A binder for this site on an IS110 family transposase from Alphaproteobacteria has a mixed surface to cover. Patches of alanine, valine and isoleucine lie on helices studded with arginines and lysines, so the binder must bury nonpolar groups while accommodating the charges beside them. Every structure and binding outcome here is computed, and none is measured.

Target sequence: MRRVIGIDVHRTFGEVVFWEDGRLRHAGRIDMTRTALEGFGKTLLASDEVVVEATANSMAVSRVLAPFVARVIIANPLQVKAISQAHVKTDKIDAGTLASLQAAGYLPQIWTPDAETERKRRLVARRYQVVRHRTRLKNEVHSILHAHLIPKCPHADLFNARGRAWLGAQQLPHDERAAIDRHVRELDRLAEDLALLDREIAQDAIDDLAVNRLM

The starting design is a 67-residue minibinder that meets the target with two helices.

Starting sequence: SEKQFEYEYVTNLVFYLRYELYQKDAEEIKEQVDDEDEAEEQIEALYEEMMDGYKEFAAFAKDYIFN

Structure prediction before any mutation:
Amino acid sequence: MRRVIGIDVHRTFGEVVFWEDGRLRHAGRIDMTRTALEGFGKTLLASDEVVVEATANSMAVSRVLAPFVARVIIANPLQVKAISQAHVKTDKIDAGTLASLQAAGYLPQIWTPDAETERKRRLVARRYQVVRHRTRLKNEVHSILHAHLIPKCPHADLFNARGRAWLGAQQLPHDERAAIDRHVRELDRLAEDLALLDREIAQDAIDDLAVNRLM
Amino acid sequence: SEKQFEYEYVTNLVFYLRYELYQKDAEEIKEQVDDEDEAEEQIEALYEEMMDGYKEFAAFAKDYIFN
Repeated sequence: MRRVIGIDVHRTFGEVVFWEDGRLRHAGRIDMTRTALEGFGKTLLASDEVVVEATANSMAVSRVLAPFVARVIIANPLQVKAISQAHVKTDKIDAGTLASLQAAGYLPQIWTPDAETERKRRLVARRYQVVRHRTRLKNEVHSILHAHLIPKCPHADLFNARGRAWLGAQQLPHDERAAIDRHVRELDRLAEDLALLDREIAQDAIDDLAVNRLM
Repeated sequence: SEKQFEYEYVTNLVFYLRYELYQKDAEEIKEQVDDEDEAEEQIEALYEEMMDGYKEFAAFAKDYIFN
């Protein structure tokens, strides 16, 4: 019969829950080390499914466990949250919830990328590069402020309208002011690029879904 | 609903493609940064950046599909 194993991955340990034929069984904790994960994997069945939410460490967990089971599902946390609220009526997501959602078929099966997704990969890669460049520019502005001992901005976001008003009021040498102004203009240009990329990515994925439904 | 299914498909597809890019960069950090604690800090920061950027896309997609 079917088994689904949910793992609630923390930095140093994972909490494990088995879903077996409609019943949950809490199986305690495993250390988040390669040796402990391999030992756990050897106790599993080749027909088992493992579910974890995507975190910084989930790929490492997946890589260690994949040889022992039928598949390891790395779930999108935002989607898991939305599905759990709609169907289970809970704000708390744990290993039992993950296993239950997968066993019930509520976690959508994602069509696996193939040659048809190569354009989407390039678009998403460009968006990823734009986001990283944006972060570098923001860090440069923060670095200039820190180098001149400017106090921390009282606003949470330095680069929205209120934060920029505060930024413009700070006393800085003319050359540093000019550098910040150039960075801010580039942030605005990148925001325009993101808006165009987001529309293209969303529409291309919608069009792909329409084709698959016809098949 | 049809729009809810489209939203879930679109956002999941983009999530996994971005997660794939994160994985590649995270592996490069592990190879290039000798100090394990420093590498872990950089990988966690990269993950948070990736998730923040994804949340922005998800918010856009919700408006785009439902409006």

Each variant is compared with the parent sequence, meaning the best design so far. Mutations always refer to the binder.

Is the Y47F, I65V variant expected to keep, gain or lose binding?

Result: It is likely to keep it. On helix 2, Y47 hydrogen bonds to the backbone of target A54 and rests against target T55 and A56. Phenylalanine gives up that bond but touches all three residues, suggesting that the hydroxyl is dispensable. The shorter V65 only grazes target I206. Neither mutation is kept.

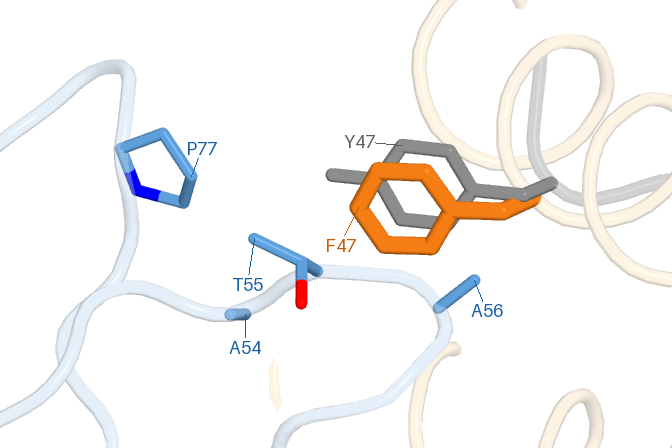
Y47F beside target A54, T55, A56 and P77, with the old side chain gray, the new one orange and target residues blue. In every panel, a dashed line is a polar contact in that particular model; a bond that most other predictions lack is treated as absent in the text.

Does predicted binding survive Y47L and F60K intact?

Result: No, it weakens sharply, and the parent sequence stays. The variant cannot be placed reliably, so only the old contacts offer clues. Y47 lies against target T55 and A56, while F60, also on helix 2, covers target D198 and R199. Both rings disappear, and lysine may bring a positive charge close to that arginine. Either mutation could be responsible.

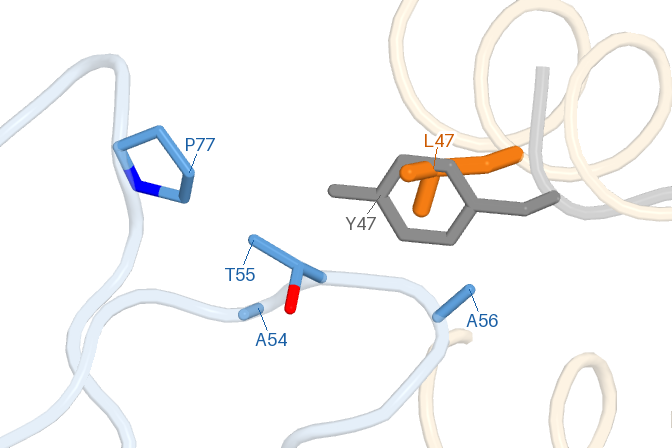
Y47L with target A54, T55, A56 and P77.

Can I make R18A and G53E without expecting to lose binding?

Result: Yes, binding is predicted to hold steady. On helix 1, alanine loses most of the contact R18 has with target V124. On helix 2, G53 offers a backbone hydrogen bond to target R127, whereas glutamate reaches target V131 and forms a salt bridge with target R134. The effects may be small or may cancel, and the pair is set aside.

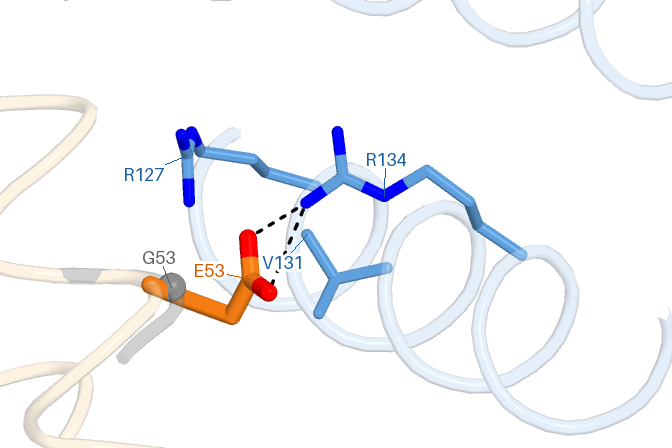
G53E with target R127, V131 and R134.

What is the forecast for D25E with A59E: binding kept, gained or lost?

Result: Binding is predicted to be kept. D25, on helix 1, touches and hydrogen bonds to target Y128 and pairs with target R132. The longer glutamate retains only the salt bridge, which may be enough here. Position 59 on helix 2 makes no lasting contact as either residue. The parent sequence is unchanged.

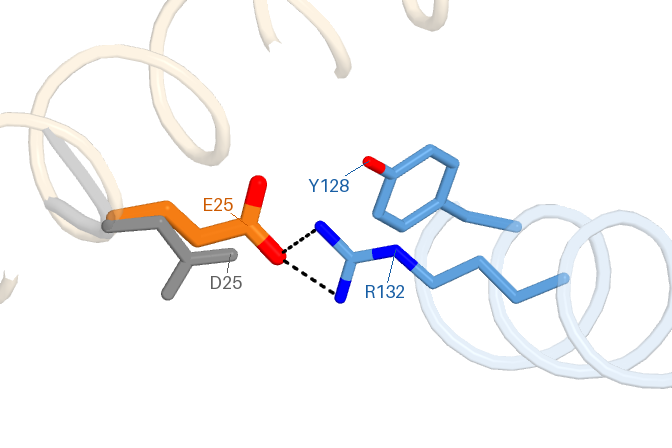
D25E near target Y128 and R132, with the old binder laid onto the new pose.

Does modelled binding withstand D25N together with F57K?

Result: No, it falls steeply, and the variant, which has no dependable pose, is dropped. Asparagine removes the charge with which D25 pairs with target R132. F57, on helix 2, sits against target D198, I201 and A202, and lysine would put a charge on this partly nonpolar patch. Both losses are plausible causes, and this variant cannot separate them.

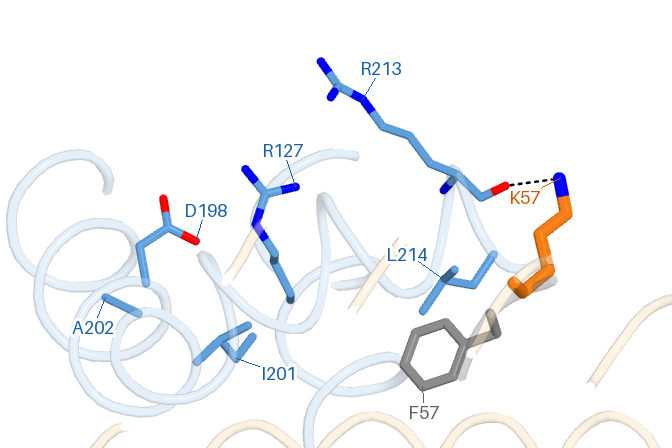
F57K with target residues including R127, D198, I201 and A202.

Can I introduce L13F and Y64E at no predicted cost to binding?

Result: No, binding is expected to drop, so neither is retained. On helix 1, F13 meets the same target residues as leucine, K120 and A205. The larger visible change is on helix 2, where Y64 spreads over target R199, A202 and I206 and hydrogen bonds to target Q203. Glutamate manages only a bond from its backbone to target R199, and binder F57 and I65 also lose contacts nearby. Lost nonpolar cover is a reasonable explanation, although L13F may contribute.

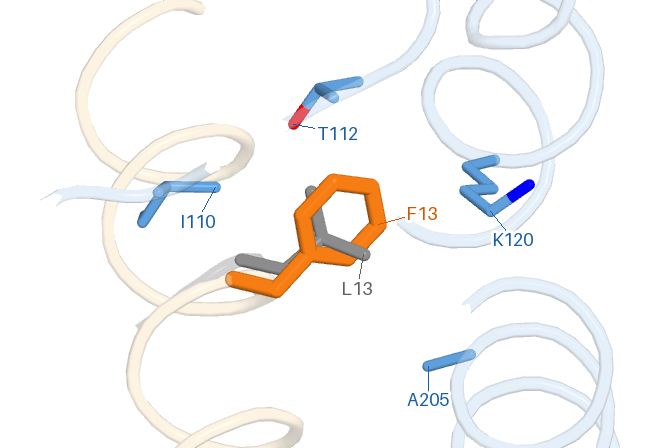
L13F with target I110, T112, K120 and A205.

Should the Y16R, E56V variant be expected to keep, gain or lose binding?

Result: It is predicted to lose a great deal, and it is discarded with no trustworthy pose to inspect. In the parent sequence, Y16 on helix 1 lies against target I74 and I110 and bonds to the backbone of the former, while E56 on helix 2 pairs with target R134. Arginine may suit those isoleucines poorly, and valine cannot form the salt bridge.

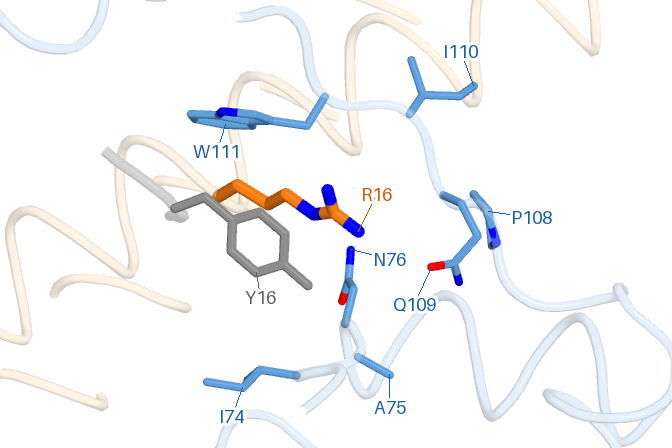
Y16R with target residues including I74, N76 and I110.

Does predicted binding come through E6R and R18D intact?

Result: Yes, and it improves greatly. Near the start of helix 1, E6 touches target L209. Arginine instead lies along target I206 and M215 and hydrogen bonds to target N212, as suits a long hydrocarbon stem with a polar tip. Binder F5 and Y9 leave target L209 and gain target M215 and V211, respectively, while binder E2 loses its salt bridge to target R213.

Farther along the helix, R18 rests on target V124, whereas D18 only brushes target V124, R127 and Y128. Removing a positive charge from this arginine-rich area may ease repulsion. Binder E49 also gains a salt bridge to target R132. The credit cannot be divided between the mutations, and both enter the parent sequence.

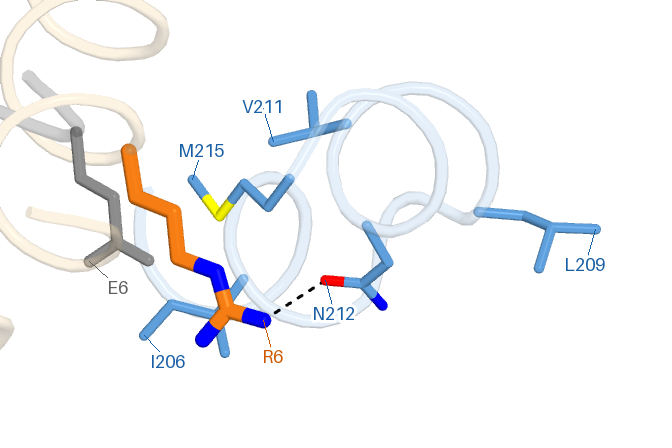
E6R with target I206, L209, V211, N212 and M215.

Can I add A59S and I65V without expecting weaker binding?

Result: Yes, modelled binding stays about level. Serine at 59, like alanine, has no settled partner on the target. Valine at 65 again withdraws from target I206, which suggests that this contact at the end of helix 2 matters little. The mutations are not carried forward.

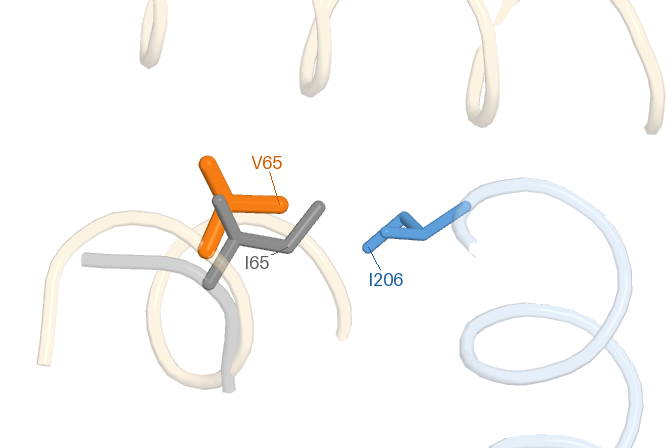
I65V with target I206.

Is V10R with E56R predicted to preserve, strengthen or weaken binding?

Result: It is predicted to weaken it severely, and the parent sequence stands. No reliable complex emerges. V10, on helix 1, nestles against target I201 and A205, where a large charged residue probably fits badly. E56R turns the partner of target R134 into a like charge. Both replacements of E56 accompany large predicted losses, but each comes with another potentially disruptive mutation.

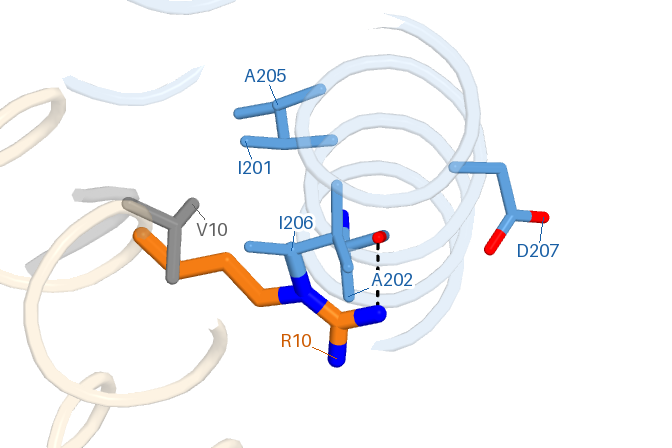
V10R with target residues including I201, A202, A205 and I206.

Does computed binding hold up under L21V and F60L?

Result: No, it weakens, and the pair is left behind. L21, on helix 1, spans target V124, A125 and Y128, but valine no longer reaches the first of these. L60 still meets target D198 and R199, with less surface to offer than phenylalanine. New contacts from binder R6, Y9 and E20 do not make up the difference. Since both mutations stay nonpolar, size or shape seems to matter at one or both positions.

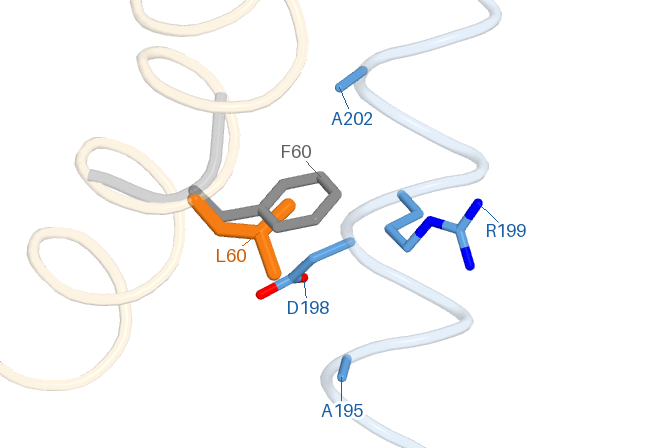
F60L with target A195, D198, R199 and A202.

Can I use F5E and R6I without a predicted loss of binding?

Result: Yes, binding is expected to hold. F5, on helix 1, covers target V211, L214 and M215, while glutamate finds no regular partner. I6 gives up arginine's hydrogen bond to target N212 and settles against target A205, I206 and L209. That nonpolar contact may offset the missing ring, and position 6 apparently does not require a positive charge. The parent sequence retains F5 and R6.

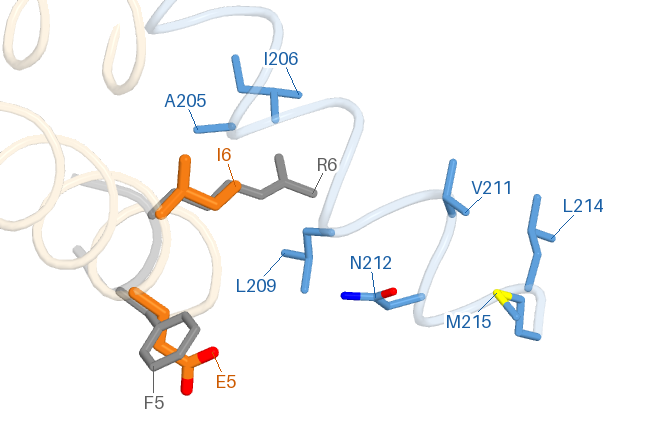
R6I and F5E with target residues including A205, I206, L209, V211 and M215.

Is the E2K, E49R variant expected to bind as well, better or worse?

Result: About as well, by prediction. On helix 1, K2 loses the contact of E2 with target M215. On helix 2, R49 replaces a salt bridge to target R132 with a nearby like charge, yet it still lies against target R132 and T135 and adds a hydrogen bond to target Y128. Those contacts may compensate for the repulsion. Neither reversal is adopted.

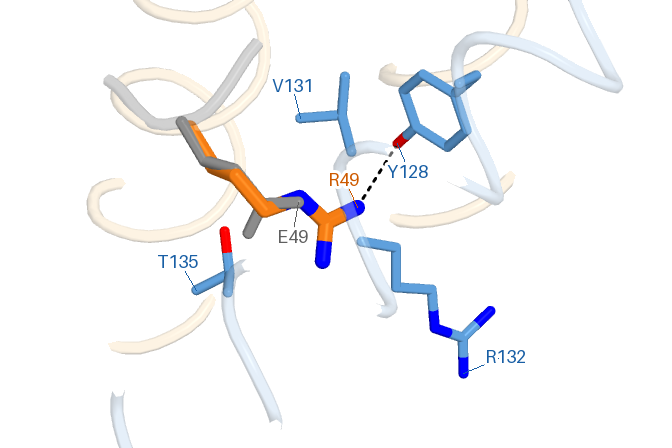
E49R with target Y128, V131, R132 and T135.

Does predicted binding survive F15S and Y22F?

Result: Yes, and it improves. Both positions are on helix 1. F15 leans on target A54, N76 and P77, whereas the small, polar serine hydrogen bonds to target N76 and touches target L78. Y22 contacts target A56 and bonds to its backbone, while F22 instead uses its own backbone to bond to target Y128.

The neighbours rearrange too. Binder Y16 and Y19 lose hydrogen bonds to the backbones of target I74 and T55, and gain contacts with target A54 and P77. This stretch of helix may be finding a better seat, though neither mutation is tested alone. Both join the parent sequence.

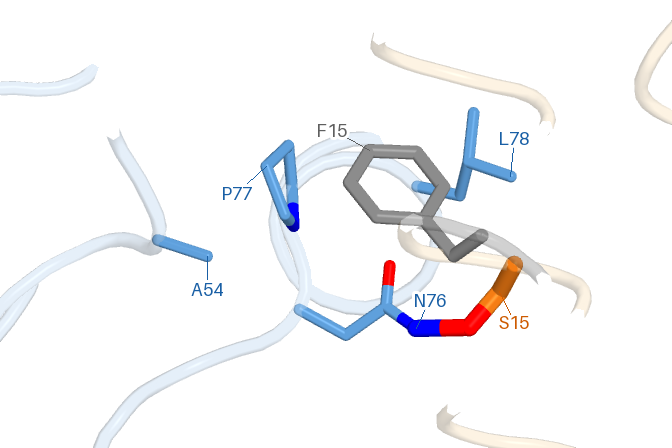
F15S with target A54, N76, P77 and L78.

Can I combine D18T and F57E and still expect binding to hold?

Result: No, predicted binding drops, and the variant is not kept. T18 makes fuller contact with target Y128 than aspartate does. E57 leaves the ring's place on target D198 and I201 and turns to target R127, perhaps repelled by the aspartate. Binder Y9 also loses its hydrogen bond to target K120, and binder E49 its salt bridge to target R132. Together with F57K, this suggests that position 57 prefers a nonpolar ring to either charge, although neither variant isolates it.

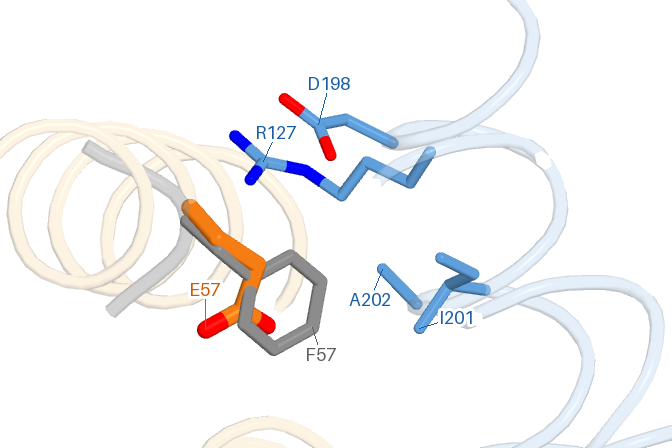
F57E with target R127, D198, I201 and A202.

With E8T and D18N, is binding predicted to stay, rise or fall?

Result: It is predicted to stay much the same. Position 8 on helix 1 has no persistent contact before or after. N18, like aspartate, only skims target V124 and Y128, so a negative charge seems unnecessary there. Binder E27 gains a salt bridge to target R63, while binder Y16 and Y19 lose contact with target A54 and P77. The parent sequence remains as it is.

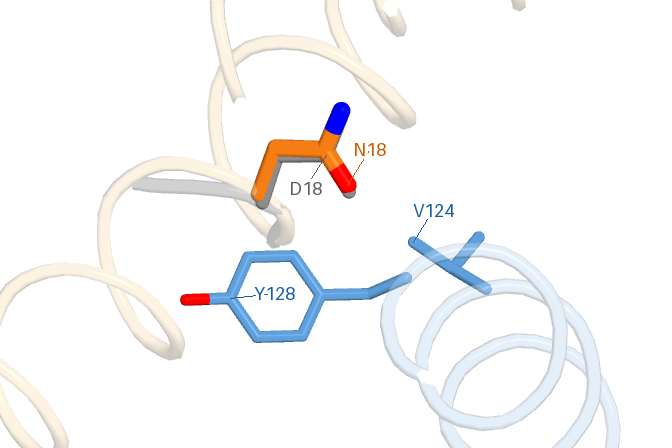
D18N near target V124 and Y128, with the old binder laid onto the new pose.

Does modelled binding remain intact after Y9F and Y64F?

Result: Yes, it is about unchanged, and the mutations are not taken up. On helix 1, F9 loses tyrosine's hydrogen bond to target K120 and its contact with target A205, but keeps target V211 and adds target L214. F64 loses the bond to target Q203 while still covering target R199, A202, Q203 and I206. The rings appear to matter more than their hydroxyls.

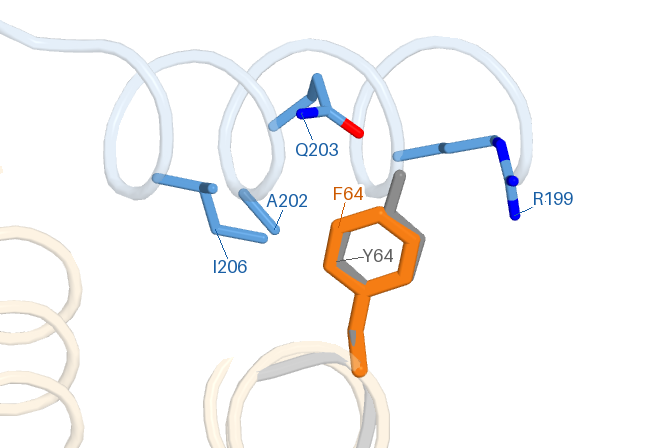
Y64F near target R199, A202, Q203 and I206, with the old binder laid onto the new pose.

The best design overall carries E6R, F15S, R18D and Y22F. It is predicted to bind far better than the starting design, and its interface is modelled with confidence.

Final sequence: SEKQFRYEYVTNLVSYLDYELFQKDAEEIKEQVDDEDEAEEQIEALYEEMMDGYKEFAAFAKDYIFN

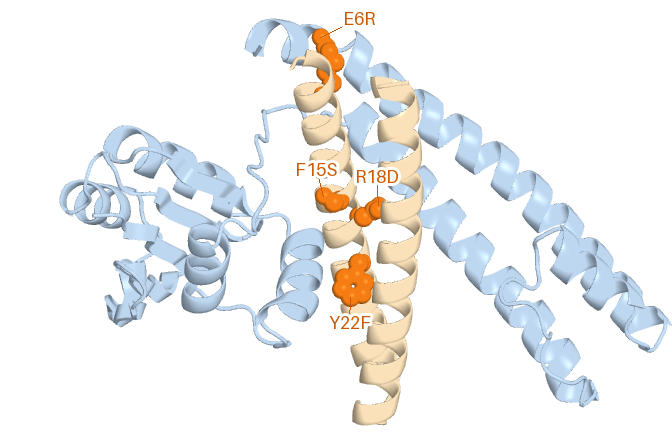
The final complex, with the target pale blue, the binder pale orange and the side chains that differ from the start shown as orange spheres.

Because the mutations come in pairs, what this target wants at any single position is an inference. The predictions chiefly favor nonpolar cover for the target helix running from D198 to I206, supplied by a compact V10 and aromatic rings at binder positions 57, 60 and 64. They also favor keeping binder L21 against target A125 and Y128. Binder E20, D25 and E56 provide acidic partners for target R121, R132 and R134, though the first is never varied, and the charge at binder position 49 appears negotiable.

On helix 1, the predictions favor arginine at 6 combined with aspartate at 18, with isoleucine and asparagine tolerated in their respective places, and serine at 15 combined with phenylalanine at 22. They are largely indifferent to the hydroxyls at binder positions 9, 47 and 64 and to the changes tried at 2, 8, 59 and 65. They argue against putting charges at binder positions 10, 16, 57, 60 or 64, removing the acids at 25 or 56, and shrinking L21 and F60 together.